# Side-chain swaps in a minibinder against a Spo0A C-terminal domain-containing protein

The target is a sporulation initiation factor Spo0A C-terminal domain-containing protein from unclassified Oscillospiraceae.

Target sequence: MTEKELLKKLGIWPNLSGYQYLLKGFELIRENSDYLQCVTKRLYPDIGKAYKARWPSVERAIRTCVISCWERGNRDFLNEMAGYPLRERPTVSEFFSIAWVYLCREEQKERNRKTGNSKDG

Starting minibinder sequence: NPLDVDETEKILNYLFGDDPVLKELVNIFISFARNGDYEQALDQIKFLIIVVKEDEEDPELREIYVAVAEKIAEKVERAVASQ

Folding the sequences together gives this model.
Amino acid sequence: MTEKELLKKLGIWPNLSGYQYLLKGFELIRENSDYLQCVTKRLYPDIGKAYKARWPSVERAIRTCVISCWERGNRDFLNEMAGYPLRERPTVSEFFSIAWVYLCREEQKERNRKTGNSKDG
Amino acid sequence: NPLDVDETEKILNYLFGDDPVLKELVNIFISFARNGDYEQALDQIKFLIIVVKEDEEDPELREIYVAVAEKIAEKVERAVASQ
Repeated sequence: MTEKELLKKLGIWPNLSGYQYLLKGFELIRENSDYLQCVTKRLYPDIGKAYKARWPSVERAIRTCVISCWERGNRDFLNEMAGYPLRERPTVSEFFSIAWVYLCREEQKERNRKTGNSKDG
Repeated sequence: NPLDVDETEKILNYLFGDDPVLKELVNIFISFARNGDYEQALDQIKFLIIVVKEDEEDPELREIYVAVAEKIAEKVERAVASQ
């Protein structure tokens, strides 16, 4: 599952500027997962550099996407990604962590399926 | 037509046009409303109200902004009903 497919399934659409910021955020995290530990100091500013946006505006635009997902998107899929029913809307940092772990697990499943049938069961 | 889209755009840009996030949501709403996609416009104005409630920390300004946007949402609801 690609990042674009994940966002589409969550009901996060390209008409929000936070969509592009999310895709850039995943690209940066894929290059260096330490970004997940430093979202305000590193992730948001580095996304902002790519789009000539200040980091608080980046965070707000991404938060709007998370609000969209929670209020009018696919909360069932968000709960599946988290592995349990979320009691409240995740923060942007929590959303990135949940989504990144899920993408990594889906990529591992796909890699195992392509390289060995005995492991897919 | 219960919704004057040009006047509504002026109102929403006056309230929210200096905020890039809220301006983006306004533009999406106005695009739906101009196209006559009133069900999608209704969903979008309701979403704008949610974001304003979350983002505006001053309770007096928040109440004013929400009241104006809710009156617009009521006009959009009537436009949906008259299709």

All structures described here, and all gains, losses and neutral effects, are computed rather than measured.

## I30V

The swap I30V, in helix 2 of the binder, is expected to leave affinity about the same. Neither isoleucine nor valine keeps a steady contact with the target from this position, so removing a methyl group takes nothing from the interface. The template, meaning the best design so far and the one on which each variant is built, remains the starting sequence.

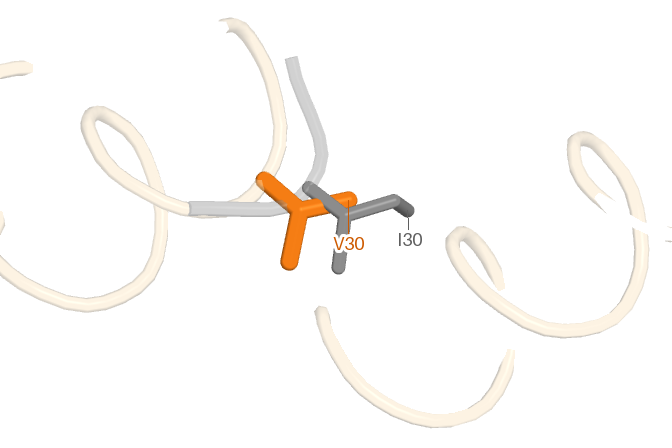
The I30V swap, with the old side chain in gray and the new one in orange; target residues, blue in close-ups, are too distant to appear here. These views use one predicted model apiece and draw its polar contacts as dashes; the description keeps to bonds found in a majority of the models.

## R78K

No appreciable change in affinity is predicted for R78K, in binder helix 4. The swap preserves the positive charge, and neither side chain engages the target in a lasting way. The template keeps R78.

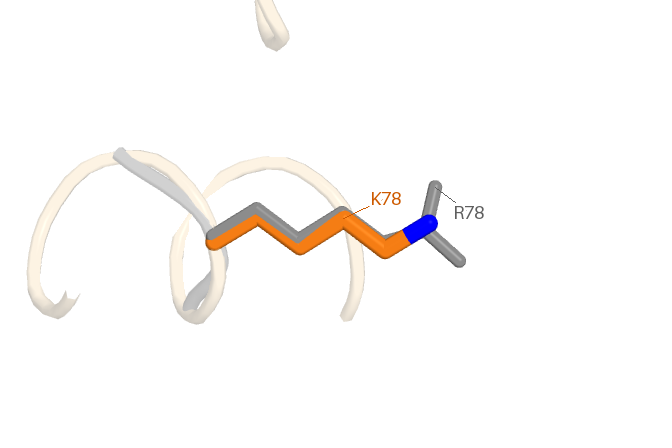
The R78K swap, with no target residue near enough to be drawn.

## L22F and E54R

Combining L22F in helix 2 with E54R in helix 3 is expected to reduce affinity sharply. In the template, binder L22 only grazes target R60, whereas binder E54 rests against target I67 and forms a salt bridge with target R89. The variant has no reliable bound structure from which to read new contacts.

Charge reversal at position 54 is a plausible cause, since it replaces attraction to target R89 with repulsion. The swaps are made together, however, so the loss cannot be assigned to either alone. Neither is carried forward.

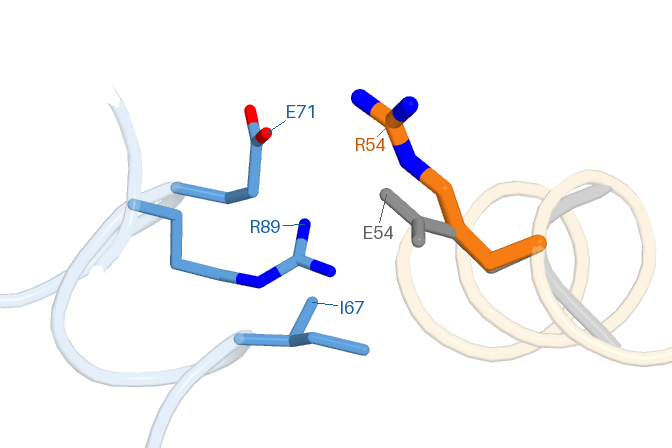
The E54R swap beside target I67, E71 and R89.

## V21I and K75E

The variant carrying V21I in helix 2 and K75E in helix 4 is expected to enhance affinity. Binder V21 lies against target R60 and T64, and the larger isoleucine keeps those contacts while also reaching target A61. Binder position 75 has no persistent partner on the target as either lysine or glutamate.

The extra methyl group may fill space against the target helix, while K75E makes the binder more negative overall, which could suit an arginine-rich site from a distance. This variant does not separate the two effects. Both swaps enter the template.

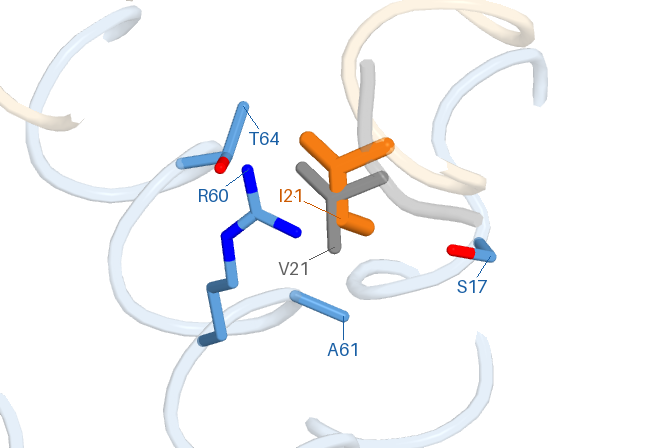
The V21I swap among target S17, R60, A61 and T64.

## E24W

A large reduction in affinity is expected from E24W, in helix 2. Binder E24 sits against target L16 and S17 and hydrogen-bonds to both the backbone and the side chain of S17. With tryptophan here, the binder can no longer be placed on the target with confidence. An indole ring cannot accept hydrogen bonds as a carboxylate does, so the swap probably removes a polar anchor, and its bulk may add crowding. E24 stays in the template.

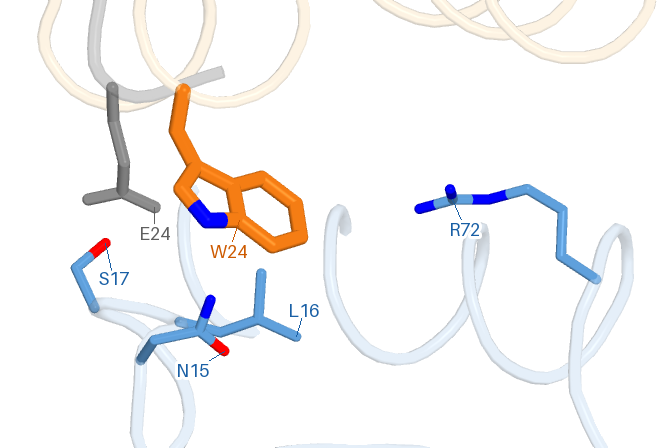
The E24W swap with target N15, L16, S17 and R72.

## V51I

V51I, in helix 3, is expected to enhance affinity. Binder V51 only brushes target T64, whereas isoleucine settles against both T64 and I67 of the target. The longer hydrophobic side chain appears to close a gap over this largely nonpolar patch.

The packing also shifts elsewhere, as binder I21 and L25 lose their contacts with target T64. The net gain suggests that covering the patch from position 51 more than compensates. I51 joins I21 and E75 in the template.

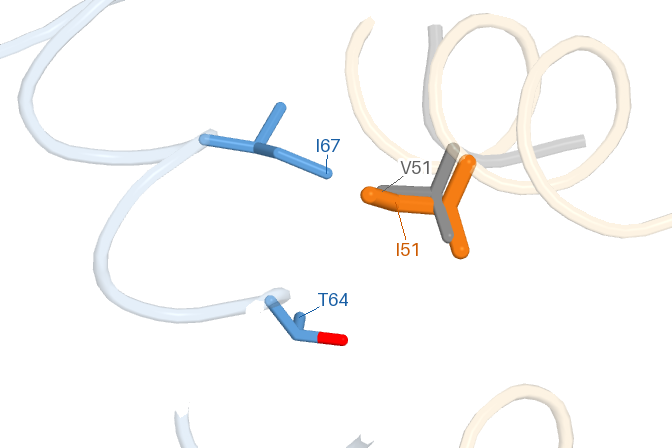
The V51I swap next to target T64 and I67.

## D43S

The helix 3 swap D43S is expected to reduce affinity. Binder D43 forms a salt bridge with target R72, while serine makes only marginal contact with that arginine. Serine is polar but shorter and uncharged, so the result suggests that polarity alone is a poor substitute for a negative charge here. The template retains D43.

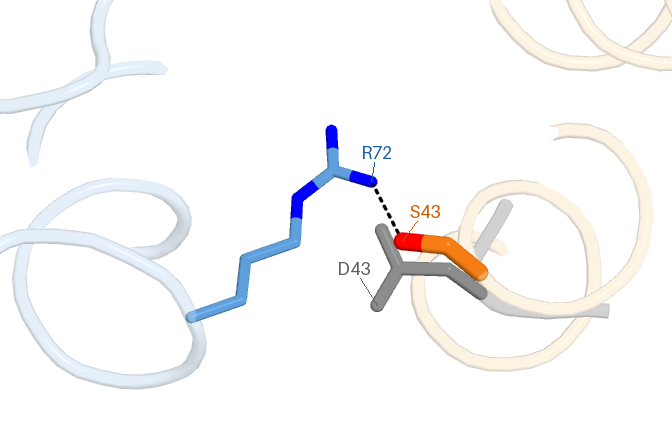
The D43S swap and target R72.

## E54D

Shortening the acidic side chain with E54D, also in helix 3, is expected to reduce affinity. Binder E54 combines a salt bridge to target R89 with packing against target I67. Aspartate keeps the bridge to R89 and gains another to target R63, but it loses the contact with I67.

The extra methylene of glutamate therefore seems to matter, either for covering I67 or for placing the charge well. An added salt bridge need not be a net gain, because charged groups give up favorable interactions with water in order to pair. The swap is not kept.

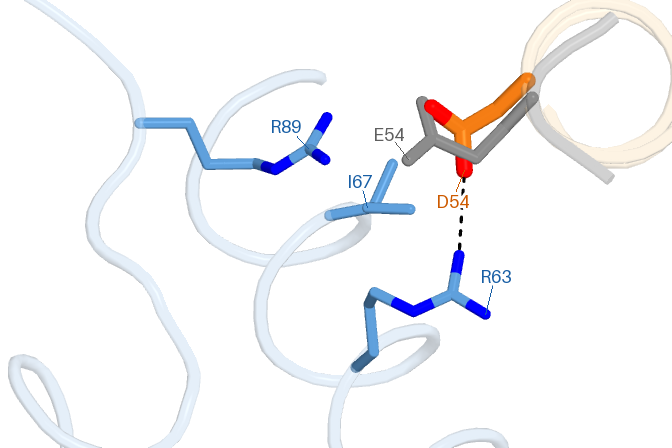
The E54D swap with target R63, I67 and R89.

## F47W and D55P

Together, the helix 3 swaps F47W and D55P are expected to reduce affinity greatly. Binder F47 lies across target T64, I67, S68 and R72, and binder D55 forms salt bridges with target R60 and R63. No dependable arrangement of the complex emerges for the variant.

Either swap could be responsible. Tryptophan may not fit the space that the phenyl ring occupies, while proline removes the charge at position 55 and lacks the backbone amide hydrogen that helps hold a helix together. The template is unchanged.

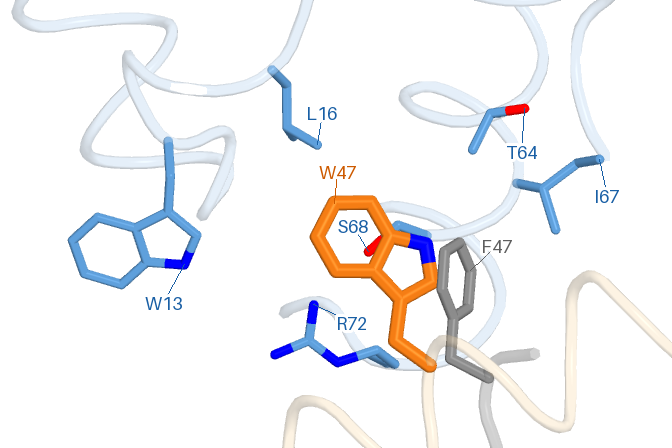
The F47W swap amid target W13, L16, T64, I67, S68 and R72.

## D43P and F47W

When D43P accompanies F47W, the expected result is a steep reduction in affinity. In the template, binder D43 and F47 sit about one helical turn apart and both engage target R72, the first through charge and the second through packing. The variant's position on the target is uncertain.

Proline cannot form the salt bridge and may distort helix 3. F47W is shared with the preceding variant, but it comes with a proline in both cases, so its own effect remains unresolved. Both swaps are dropped.

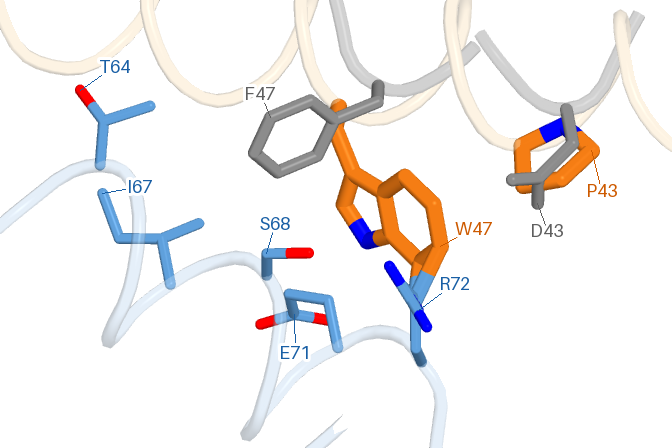
The F47W and D43P swaps with target T64, I67, S68, E71 and R72.

## Q44R

Q44R, in helix 3, is expected to reduce affinity by a wide margin. Binder Q44 hydrogen-bonds to target R72. The arginine that replaces it reaches target W13, but it also brings a positive charge close to R72. Repulsion and the lost hydrogen bond probably outweigh the new contact with the aromatic ring. Q44 remains in the template.

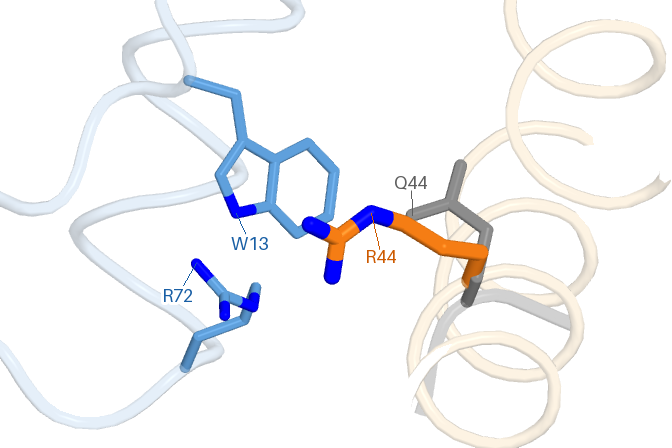
The Q44R swap near target W13 and R72.

## F47Y

On its own, F47Y is expected to reduce affinity severely. The phenyl ring of binder F47 contacts target T64, I67, S68 and R72, whereas the tyrosine variant yields no trustworthy model of the complex.

The only chemical difference is a hydroxyl at the tip of the ring, which may crowd the target helix or become buried without a hydrogen-bond partner. A snug site would also be consistent with the two variants containing F47W. The template keeps phenylalanine.

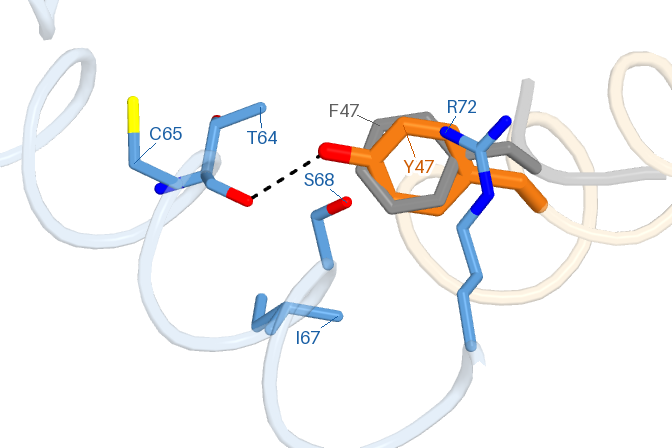
The F47Y swap alongside target T64, C65, I67, S68 and R72.

## I21V and E24W

Pairing I21V with E24W in helix 2 is expected to reduce affinity strongly. In the template, binder I21 touches target R60 and A61, and binder E24 contacts target L16 while hydrogen-bonding to target S17. The variant has no well-defined binding mode.

E24W alone produces a large predicted loss in an earlier template, so it may be enough to explain this one. Returning to the smaller valine at position 21 does not rescue it. Neither swap is retained.

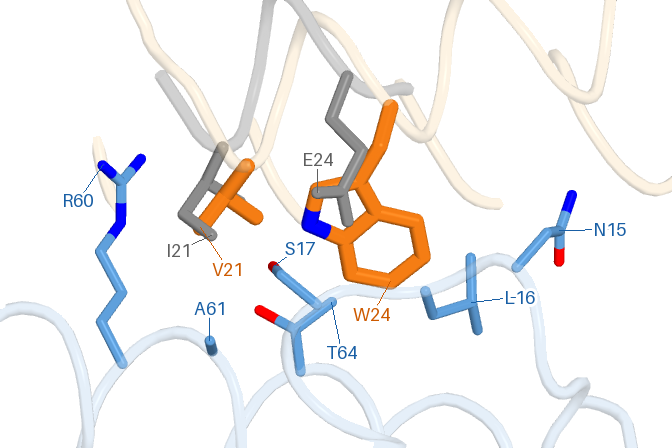
The E24W and I21V swaps with target N15, L16, S17, R60, A61 and T64.

## L22Y

The helix 2 swap L22Y is expected to enhance affinity. Leucine and tyrosine both make only glancing contact with target R60, so the contacts do not explain the gain. Y22 is carried into the template.

Because binder position 22 accepts an aromatic ring here, E54R becomes the likelier cause of the loss in the variant that pairs it with L22F. That remains an inference, as both the ring and the template differ.

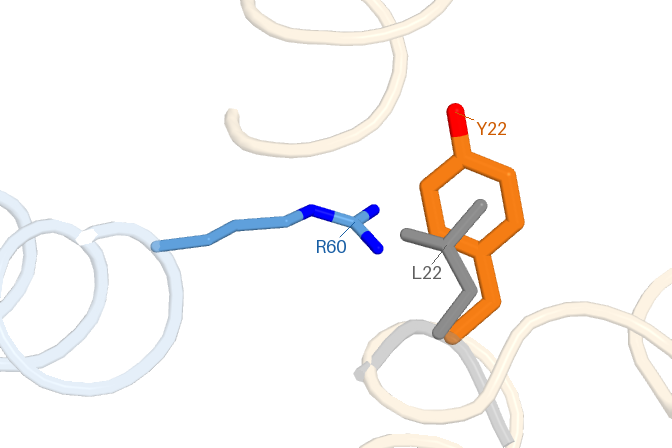
The L22Y swap beside target R60.

## I21D and E24T

A major reduction in affinity is predicted when I21D and E24T are combined in helix 2. Binder I21 supplies nonpolar contact with target R60 and A61, and binder E24 supplies the hydrogen bonds to target S17. The modelled complex of the variant is too uncertain to interpret.

Aspartate might seem a natural partner for target R60, but it puts a charge where valine and isoleucine provide hydrophobic packing. Threonine can form hydrogen bonds, yet it is probably too short to stand in for glutamate. The share of each swap is unknown, and the template takes neither.

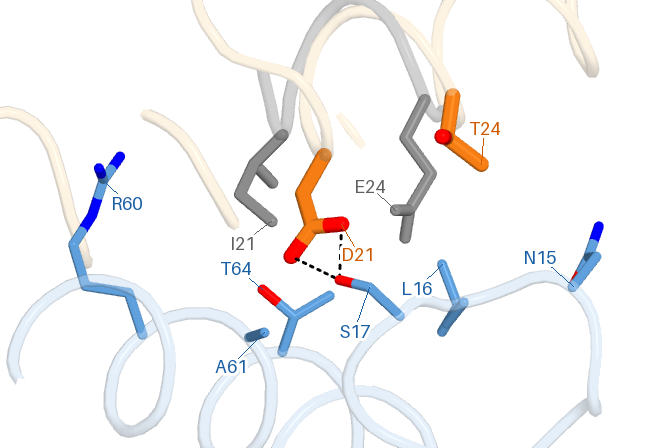
The I21D and E24T swaps among target N15, L16, S17, R60, A61 and T64.

## S31Q

Affinity is expected to hold roughly steady with S31Q, in helix 2. Binder S31 has no stable contact with the target, and the longer glutamine finds none either. The template keeps serine.

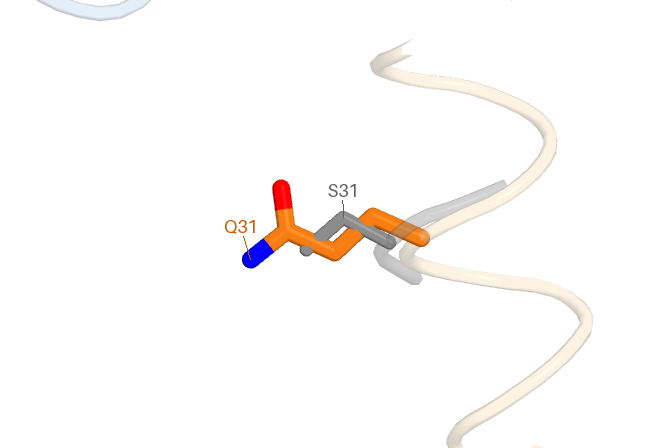
The S31Q swap, with no target residue close enough to show.

## L48V

L48V, in helix 3, is expected to have little effect on affinity. Neither side chain holds a contact with the target, although binder L25 regains its contact with target T64 in this variant. That recovery brings no clear predicted benefit, which suggests that it is minor or is offset by the smaller side chain at position 48. The swap is not adopted.

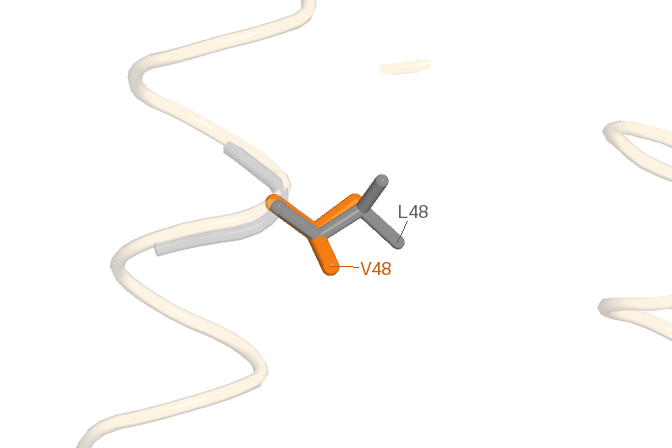
The L48V swap, with no target residue within drawing range.

## The design with V21I, L22Y, V51I and K75E

The best design overall carries V21I, L22Y, V51I and K75E. Together these swaps are expected to enhance affinity greatly over the starting minibinder, and the interface is modelled with confidence.

Final sequence: NPLDVDETEKILNYLFGDDPIYKELVNIFISFARNGDYEQALDQIKFLIIIVKEDEEDPELREIYVAVAEKIAEEVERAVASQ

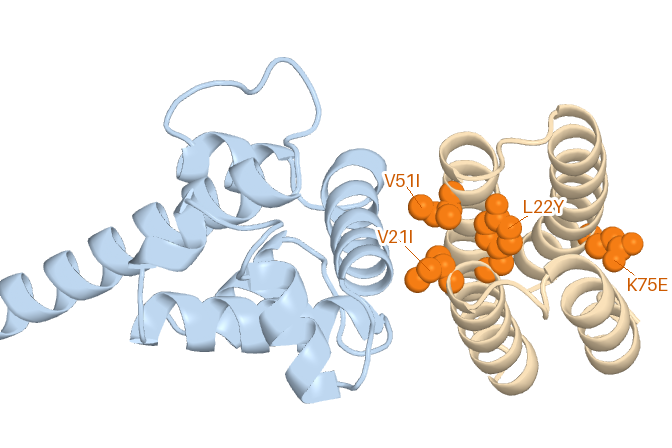
The whole final complex, with the target in pale blue, the binder in pale orange and the side chains that differ from the start as orange spheres.

## What the target wants from a binder

The predictions favor a hydrophobic center bordered by acidic side chains that meet the target's arginines. At the center, binder position 47 calls for phenylalanine against target T64, I67, S68 and R72, and position 51 prefers isoleucine to valine over target T64 and I67. Binder I21 extends the nonpolar surface to target R60 and A61, though its benefit is not separated from that of E75. Tyrosine is favored at binder position 22 for reasons the contacts do not reveal.

Around this center, the models favor binder D43 and a neutral hydrogen-bonding Q44 facing target R72. They also favor glutamate at binder position 54, long enough to contact target I67 while pairing with R89, and at binder position 24, where it hydrogen-bonds to target S17. Binder D19 pairs with target R60, binder D55 with target R60 and R63, and binder I28 and I50 lie against target N15 and E71, respectively, but none of these binder positions is varied alone.

The predictions argue against a positive charge at binder position 44, and probably at 54. They also disfavor an uncharged serine at 43, a shortened acid at 54, tryptophan at 24 and tyrosine at 47. Prolines in helix 3, tryptophan at 47, aspartate at 21 and threonine at 24 are suspect, though they appear only in paired swaps. Mild swaps at binder positions 30, 31, 48 and 78, which have no steady contact with the target, are expected to change affinity little.